The target is Photosystem reaction center subunit H from Actinomycetes.

Target sequence: MFPAENLRDWIGLKVVDPADKSIGSLDAVYVDTITDQPSFLTVKVGMFGRQRLVFVPALGATVTPKAVRVRYPKDLVRDAPSIEVDGELVVAEEPTVFVYYELDYGSGAERRLARR

Starting nanobody, numbered sequentially rather than by an antibody scheme: EVQLVESGGGVVQPGGSLRLSCAASGFTSNNGIMYWYRQAAGIERELIASITSKGYTSYVDSVKGRFTISRDNSENTMYLQMNSLRAEDTGLYYCAKDRSTNVWASIIGGGLDYWGQGTLVTVSS

Co-folded model of the target and the binder:
């Protein structure tokens, strides 16, 4: 389980895939607005001037002193839905992120993801 | 009921090859990530390879270039082709699969994966 109470301490840590391949750096944690539990992470990828924030599920993620490890392979994550640095995920785009990772979104009657 | 059944283990000479299979049954979809782990005597179980339903793969460095993971979603079966086997590859090989498609349903008891019982690979020197 990804620890929710110390989320700010993890911002900026390297994000790695299950084989410890570097994906990028942790930008933010998005929580489910209903349960207040971590749902997705945003990971800053790319070179300066060409950076973007990719979404990756927090499901099964772990934290070490050196990195946040996600359960998803690097290349899958780098192809995932992304937003511009300093951008926001709009509610209409939330289902796209869930569909990409083959995760249940539910009815989608209201915003389910909130940045923390 | 959900089951993962490994097969294909055995005794092989150094430099030899084996192909492991993992048949998955009882799942409602072919979604989710599948994994191969191995466990040598006295060591914690380690991830060695993973594959998504879309075909993205990841390998630890110790097996990269020697092992190939593949997946047949129509048969809900995963494979591990192991070439150029070494004595240090000896161990019990497990397949695993993601337990949930719901990011909010993470229950600590029982883990996030389904596990097979393992198939033994012995590389005799």
């Amino acid at each position: 389980m990804f620890p929710a109470e110390n989320l700010r301490d993890w911002i900026g840590l390297k994000v790695v895939d299950p084989a410890d391949k570097s994906i990028g750096s942790l930008d933010a944690v998005y929580v489910d607005t209903i349960t207040d539990q971590p749902s997705f992470l945003t990971v800053k990828v790319g070179m300066f001037g060409r950076q973007r924030l990719v979404f990756v599920p927090a499901l099964g993620a772990t934290v070490t002193p050196k990195a946040v490890r996600v359960r998803y392979p690097k290349d899958l994550v780098r192809d995932a839905p992304s937003i511009e640095v300093d951008g926001e995920l709009v509610v209409a785009e939330e289902p796209t992120v869930f569909v990409y990772y083959e995760l249940d979104y539910g009815s989608g009657a209201e915003r389910r993801l909130a940045r923390r | 009921e959900v089951q993962l059944v490994e097969s294909g283990g055995g005794v092989v000479q150094p430099g030899g090859s084996l192909r492991l299979s993992c048949a998955a049954s009882g799942f409602t979809s072919n979604n989710g990530i599948m994994y191969w782990y191995r466990q040598a005597a006295g060591i914690e179980r380690e991830l060695i390879a993973s594959i998504t339903s879309k075909g993205y793969t990841s390998y630890v460095d110790s097996v990269k270039g020697r092992f190939t993971i593949s997946r047949d979603n129509s048969e809900n079966t995963m494979y591990l082709q192991m070439n150029s086997l070494r004595a240090e590859d000896t161990g019990l090989y497990y397949c695993a699969k993601d337990r949930s498609t719901n990011v909010w349903a993470s229950i600590i008891g029982g883990g996030l994966d389904y596990w097979g019982q393992g198939t033994l690979v012995t590389v005799s020197s």

All structures here, and all gains and losses in affinity, are computed estimates rather than measurements.

Q: With the starting nanobody as the working design, what does S53N + Y56H in CDR2 do?

A: The pair is expected to reduce affinity sharply. In the working design, Ser53 hydrogen-bonds to target Glu102, while Tyr56 rests against the target's helical Asp75, Leu76 and Asp79 and hydrogen-bonds to Asp79. Histidine's smaller ring may cover this patch poorly, and asparagine may be too long for serine's place. The candidate has no reliable modelled pose, so these remain inferences.

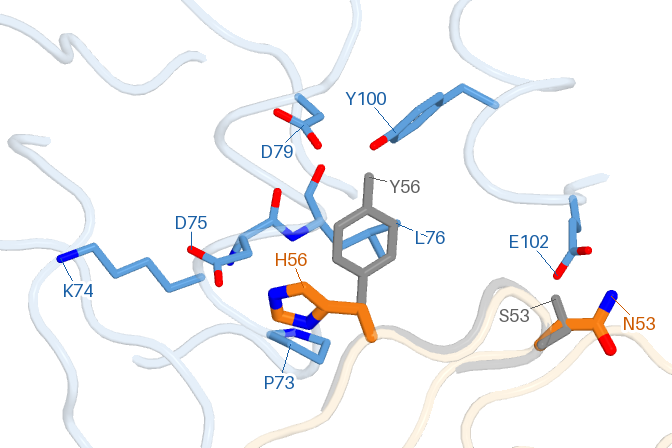
S53N + Y56H overlaid on the earlier pose, with old side chains gray, new ones orange and target residues, including Leu76, Asp79 and Glu102, blue. These views use one predicted model apiece and draw its polar contacts as dashes; the discussion ignores those that don't recur across predictions.

Q: How does T57W + D113E, spanning CDR2 and CDR3, fare?

A: It is expected to help, and both changes enter the working design. Binder residue 57 only grazes target Pro73 as either threonine or tryptophan, and residue 113 keeps its salt bridge to target Arg71. Glutamate offers the same charge with more reach, but the contacts do not explain the gain or show which change supplies it.

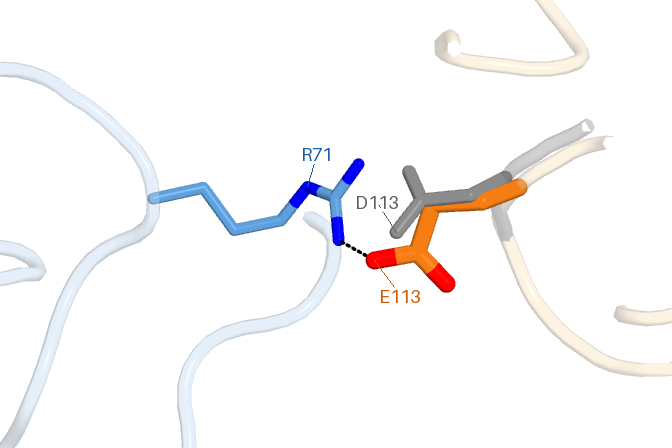
The binder's D113E change beside target Arg71.

Q: What follows from S50Y in CDR2 together with T101L in CDR3?

A: A large drop in affinity is expected. Binder Thr101 hydrogen-bonds to target Asp104, partly backbone to backbone, and Ser50 lies at the edge of target Pro73. Leucine removes a hydroxyl beside an acid, while tyrosine may crowd a small space. Either could be why the candidate cannot be placed with confidence.

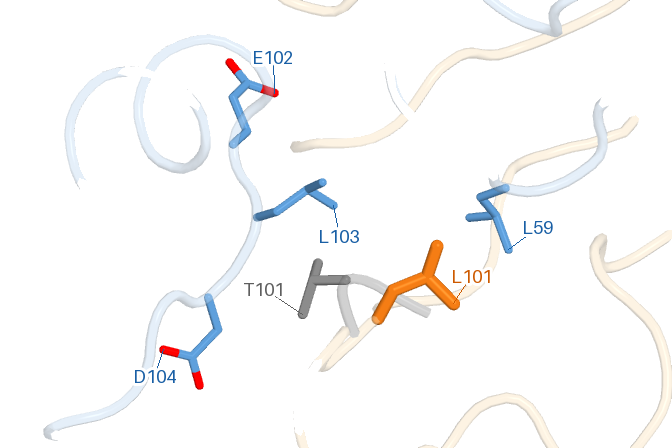
T101L near target Leu59, Glu102, Leu103 and Asp104.

Q: What about V103W + E113D, both in CDR3?

A: This is expected to hurt badly. Binder Val103 nestles against target Ser39 and Leu103, where an indole ring may not fit, and E113D shortens the acid that pairs with target Arg71. No dependable pose emerges. Aspartate made that salt bridge in the starting design, which casts suspicion on the tryptophan without isolating it.

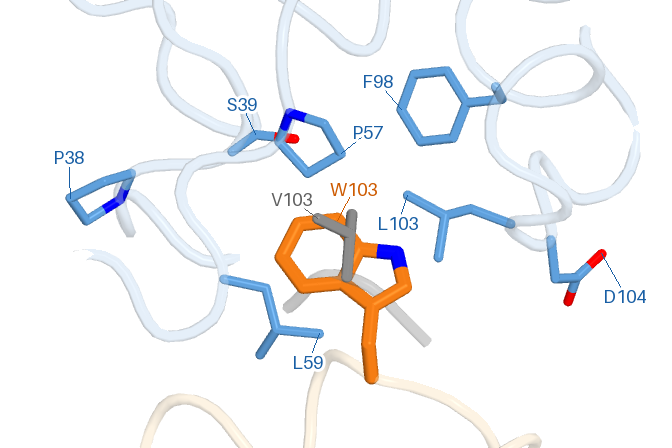
V103W among target Ser39, Leu59, Phe98 and Leu103.

Q: Suppose the candidate is I33F + V103T, in CDR1 and CDR3. What happens?

A: Affinity is expected to fall steeply, and the binding arrangement becomes uncertain. Binder Ile33 lies against target Tyr72, a contact that a larger, rigid ring might disrupt. Threonine preserves the shape of binder Val103 but puts a polar group near target Leu103. The two effects cannot be separated.

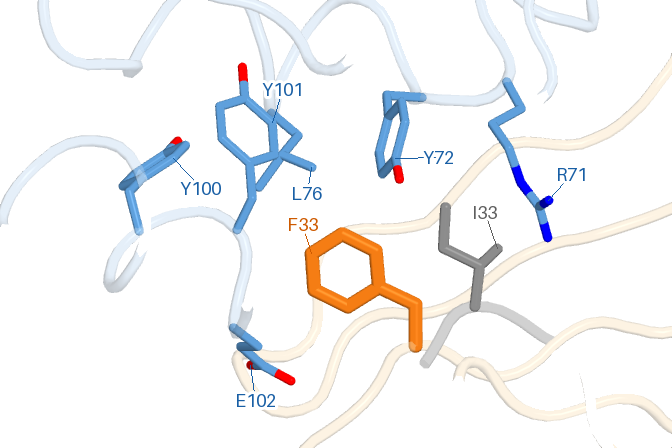
I33F with target Arg71, Tyr72 and Tyr100 nearby.

Q: What is the effect of Y35F + Y56F, which removes a hydroxyl from both CDR1 and CDR2?

A: It is expected to reduce affinity greatly. Binder Tyr35 hydrogen-bonds to target Arg71, and binder Tyr56 to target Asp79. Phenylalanine retains each ring but cannot make those side-chain bonds, and no convincing pose results. This suggests that at least one hydroxyl matters.

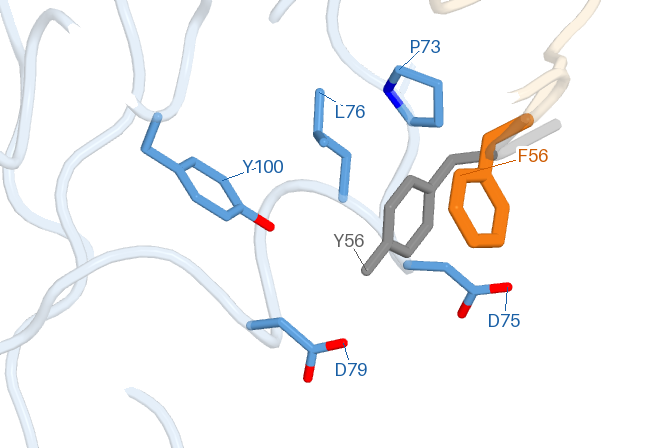
Y56F facing target Pro73, Asp75, Leu76 and Asp79.

Q: How does W57T + I107R, in CDR2 and CDR3, compare with the working design?

A: It is expected to hurt severely, leaving no trustworthy pose. Binder Trp57 only brushes target Pro73, and binder Ile107 only brushes target Met1, so the old contacts explain little. Arginine's length and charge might disturb CDR3, or tryptophan might contribute indirectly.

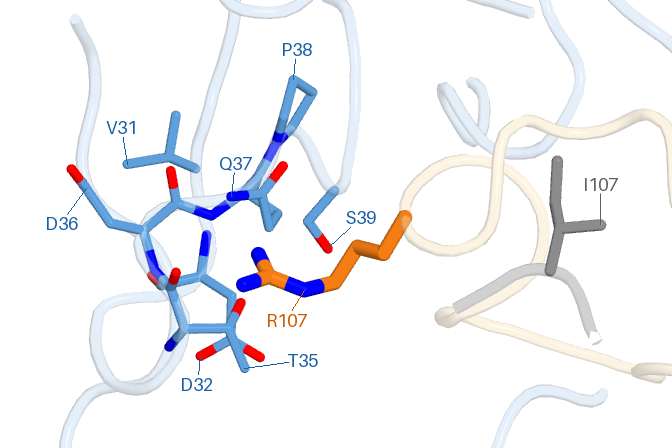
I107R superimposed on the earlier pose near target Asp32, Asp36 and Gln37.

Q: And I33A + E113D, which shortens side chains in CDR1 and CDR3?

A: A major loss of affinity is expected, and the candidate's placement is unresolved. Alanine would give up much of binder Ile33's hydrophobic contact with target Tyr72, while aspartate has less reach toward target Arg71. Larger and smaller residues at binder position 33 have now both fared poorly, hinting at a size preference, though each came with another change.

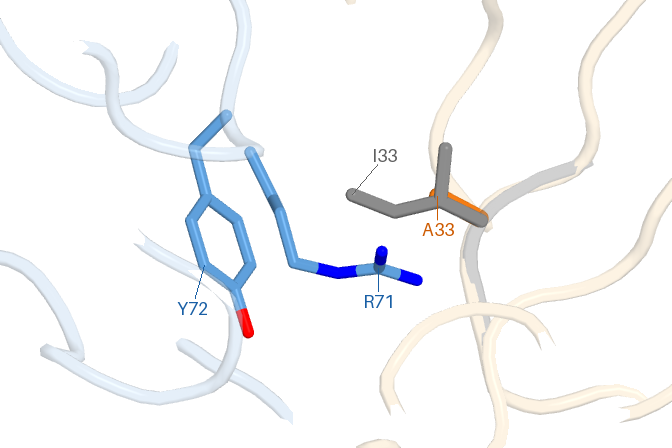
I33A laid onto the earlier pose beside target Arg71 and Tyr72.

Q: What comes of Y35Q + S50H in CDR1 and CDR2?

A: Together they are expected to hurt greatly. Glutamine can form hydrogen bonds, but may not meet target Arg71 as binder Tyr35 does. Histidine adds a ring where binder Ser50 scarcely reaches target Pro73, so it might cause crowding, as tyrosine might there. Without a credible pose, neither explanation can be checked.

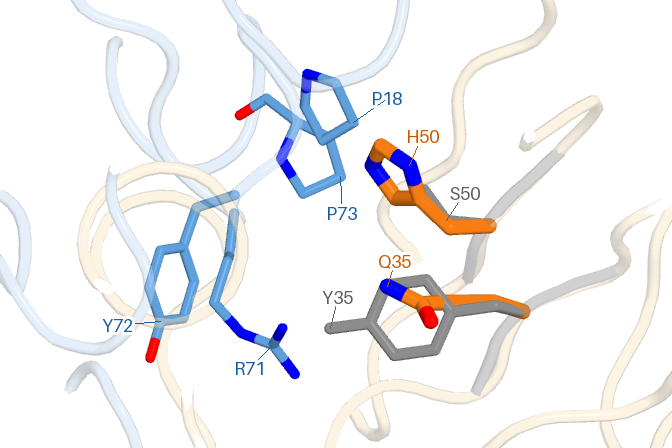
Y35Q + S50H overlaid on the earlier pose with target Pro18, Arg71, Tyr72 and Pro73.

Q: Where does S53N + Y56L in CDR2 lead?

A: It is expected to reduce affinity substantially, with no settled pose. Leucine is hydrophobic, but lacks both the flat face that binder Tyr56 lays across target Pro73 and the adjoining helix and the hydroxyl for target Asp79. However, both candidates containing S53N do badly, so disturbing the bond to target Glu102 is also a plausible cause.

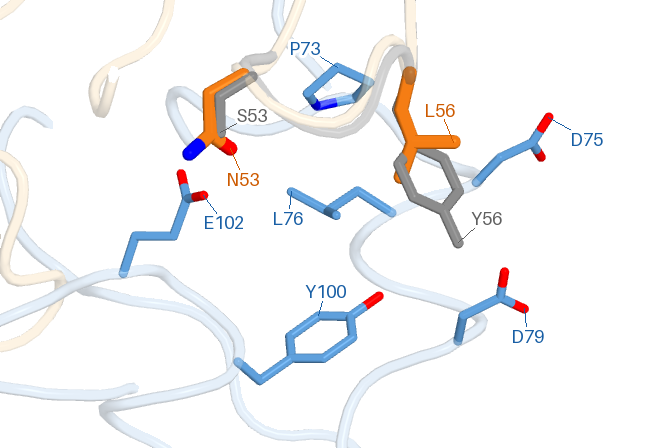
S53N + Y56L placed on the earlier pose near target Pro73, Leu76, Asp79 and Glu102.

Q: What does N31S + D98L, in CDR1 and CDR3, do?

A: This pair is expected to enhance affinity greatly, and it joins the working design. Binder residue 31 stays against target Glu102. At binder position 98, a salt bridge to target Arg71 gives way to leucine packing against Arg71 and Tyr72. Arginine has a hydrocarbon stem as well as a charged tip, so a nonpolar neighbor can suit it, especially with binder Glu113 still supplying a countercharge.

The pose also shifts. Binder Tyr35 now leans on target Arg71 and bonds to its backbone, and framework Tyr37 gains a hydrogen bond to the same arginine. Meanwhile, binder Thr101 loses its bonds to target Asp104, and binder Val103 leaves target Ser39. Closer enclosure of Arg71 plausibly outweighs these losses, although neither change is tested alone.

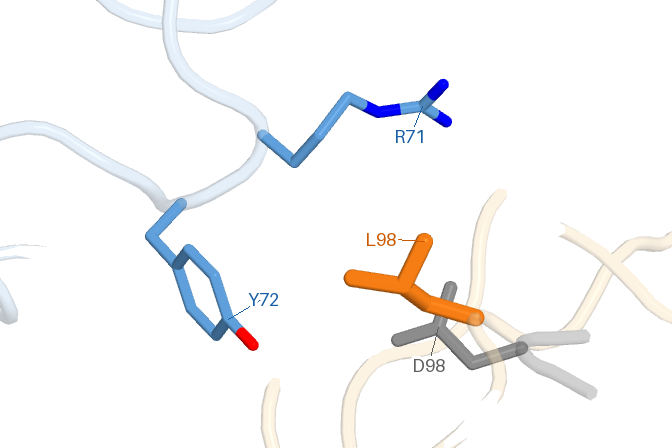
D98L next to target Arg71 and Tyr72.

Q: How does the design respond to T52L + T101M in CDR2 and CDR3?

A: The changes are expected to hurt considerably. Binder residue 52 trades target Pro73 for Leu76 and Glu102, while binder Met101 makes only glancing contact with target Leu103. The pose moves, and although binder Leu98 gains target Leu59, binder Ser58 loses its bond to target Asp17 and binder Trp104 leaves target Met1 and Phe2. The longer side chains may be pushing the binder out of register.

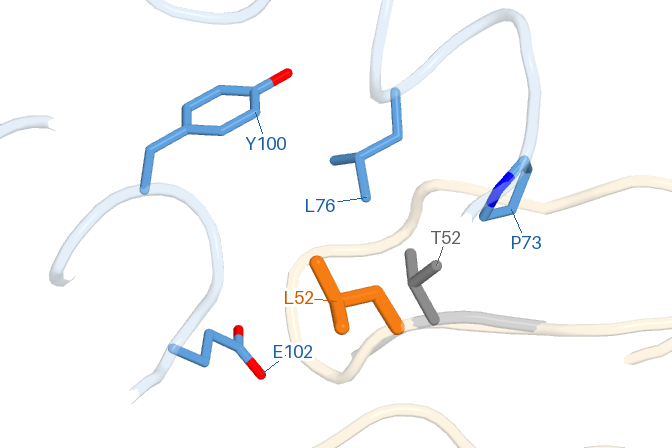
T52L among target Pro73, Leu76, Tyr100 and Glu102.

Q: What happens with S29F + V103W in CDR1 and CDR3?

A: The candidate is expected to reduce affinity. Binder position 29 has no lasting target contact in either form. Binder Trp103 settles against target Thr35, which valine only skimmed, and binder Leu98 picks up target Leu59. But neighboring Trp104 in the binder loses target Met1, Phe2 and Gln37, so the added contacts may come at the cost of more useful ones.

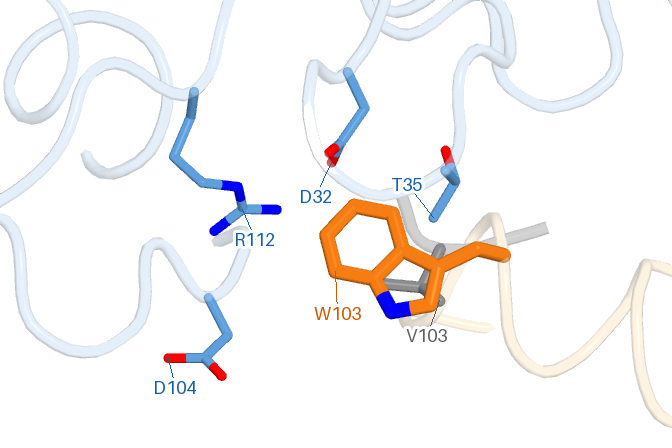
V103W with target Asp32, Thr35, Asp104 and Arg112.

Q: What if that CDR3 change has a CDR2 partner, as in K54G + V103W?

A: This is also expected to hurt. Glycine removes binder Lys54's hydrogen bond to the backbone of target Tyr100, and binder Trp103 makes only faint contacts. Binder Leu98 again gains target Leu59, while binder Trp104 loses target Met1, Phe2 and its bond to the Pro38 backbone. The repeated pattern suggests that bulk at position 103 unsettles its neighbor.

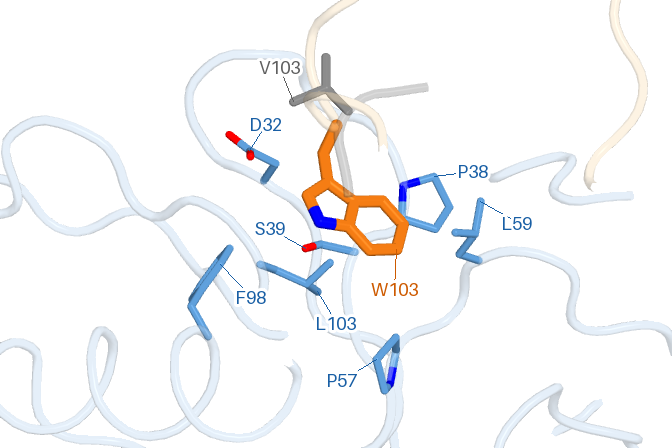
V103W near target Pro38, Ser39, Leu59 and Phe98.

Q: How does Y35G + K54E, in CDR1 and CDR2, turn out?

A: It is expected to reduce affinity drastically, and no reliable complex is predicted. Glycine strips away the ring and hydroxyl with which binder Tyr35 holds target Arg71. Glutamate, unlike binder Lys54, cannot ordinarily donate a side-chain hydrogen bond to the backbone of target Tyr100, and it brings negative charge toward an acidic region. Both could contribute.

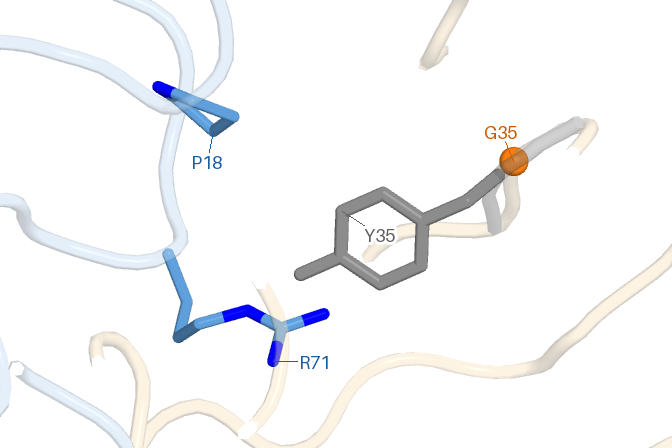
Y35G mapped onto the earlier pose beside target Pro18 and Arg71.

Q: What about the adjacent CDR1 changes S31R + G32Y?

A: They are expected to hurt a great deal. Binder Arg31 still touches target Glu102 but forms no salt bridge. Binder Gly32's backbone hydrogen bond to that glutamate disappears, and tyrosine finds no stable contact, perhaps because the loop needs glycine's conformational freedom. Farther away, binder Leu98 gains target Leu59, while binder Trp104 loses target Gln37, Leu59 and the Pro38 backbone bond.

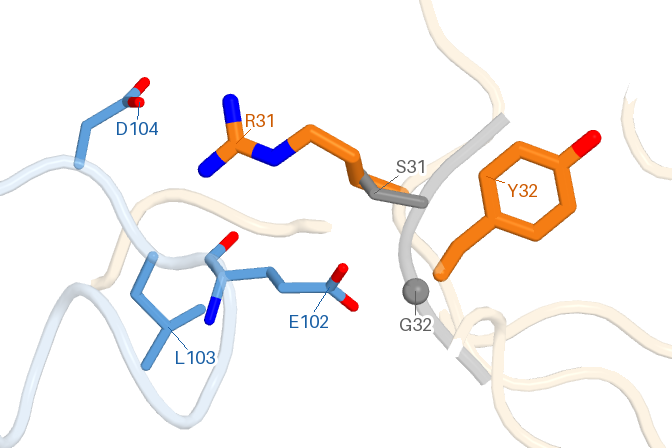
S31R + G32Y beside target Glu102, Leu103 and Asp104.

The best design overall carries N31S + T57W + D98L + D113E. Its interface is confidently modelled, and the changes together are expected to enhance affinity greatly over the start.

Final sequence: EVQLVESGGGVVQPGGSLRLSCAASGFTSNSGIMYWYRQAAGIERELIASITSKGYWSYVDSVKGRFTISRDNSENTMYLQMNSLRAEDTGLYYCAKLRSTNVWASIIGGGLEYWGQGTLVTVSS

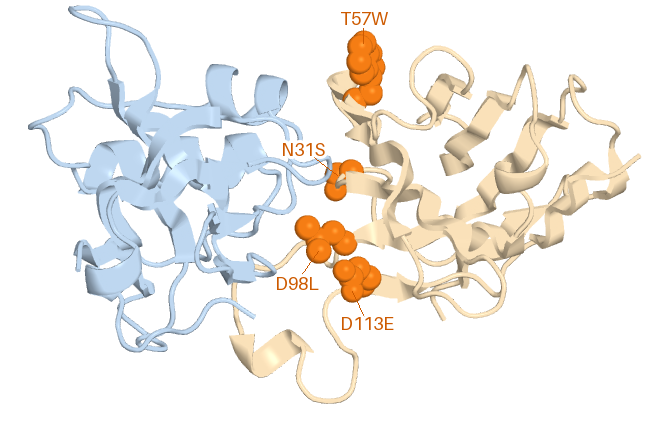
The whole final complex, with the target pale blue, the binder pale orange and side chains that differ from the start as orange spheres.

The predictions favor a binder that surrounds target Arg71 with mixed chemistry: nonpolar Leu98, hydrogen-bonding Tyr35 and Tyr37, and acidic Glu113. Beside these, they favor a medium-sized hydrophobic residue at binder position 33 against target Tyr72 and Pro73, a compact Thr52, and a tyrosine at 56 offering both ring and hydroxyl to the helix around target Asp79. Small binder residues Gly32 and Ser53 bond to target Glu102, binder Lys54 and Ser58 bond to target Tyr100 and Asp17, and binder Trp104 spans the target's N-terminus, Pro38 and Leu59.

The predictions disfavor added bulk at binder positions 32, 50, 52 and 103, replacing the tyrosines at 35 and 56, and new contacts that displace Trp104. Because every candidate pairs two changes, these preferences for individual positions remain inferences.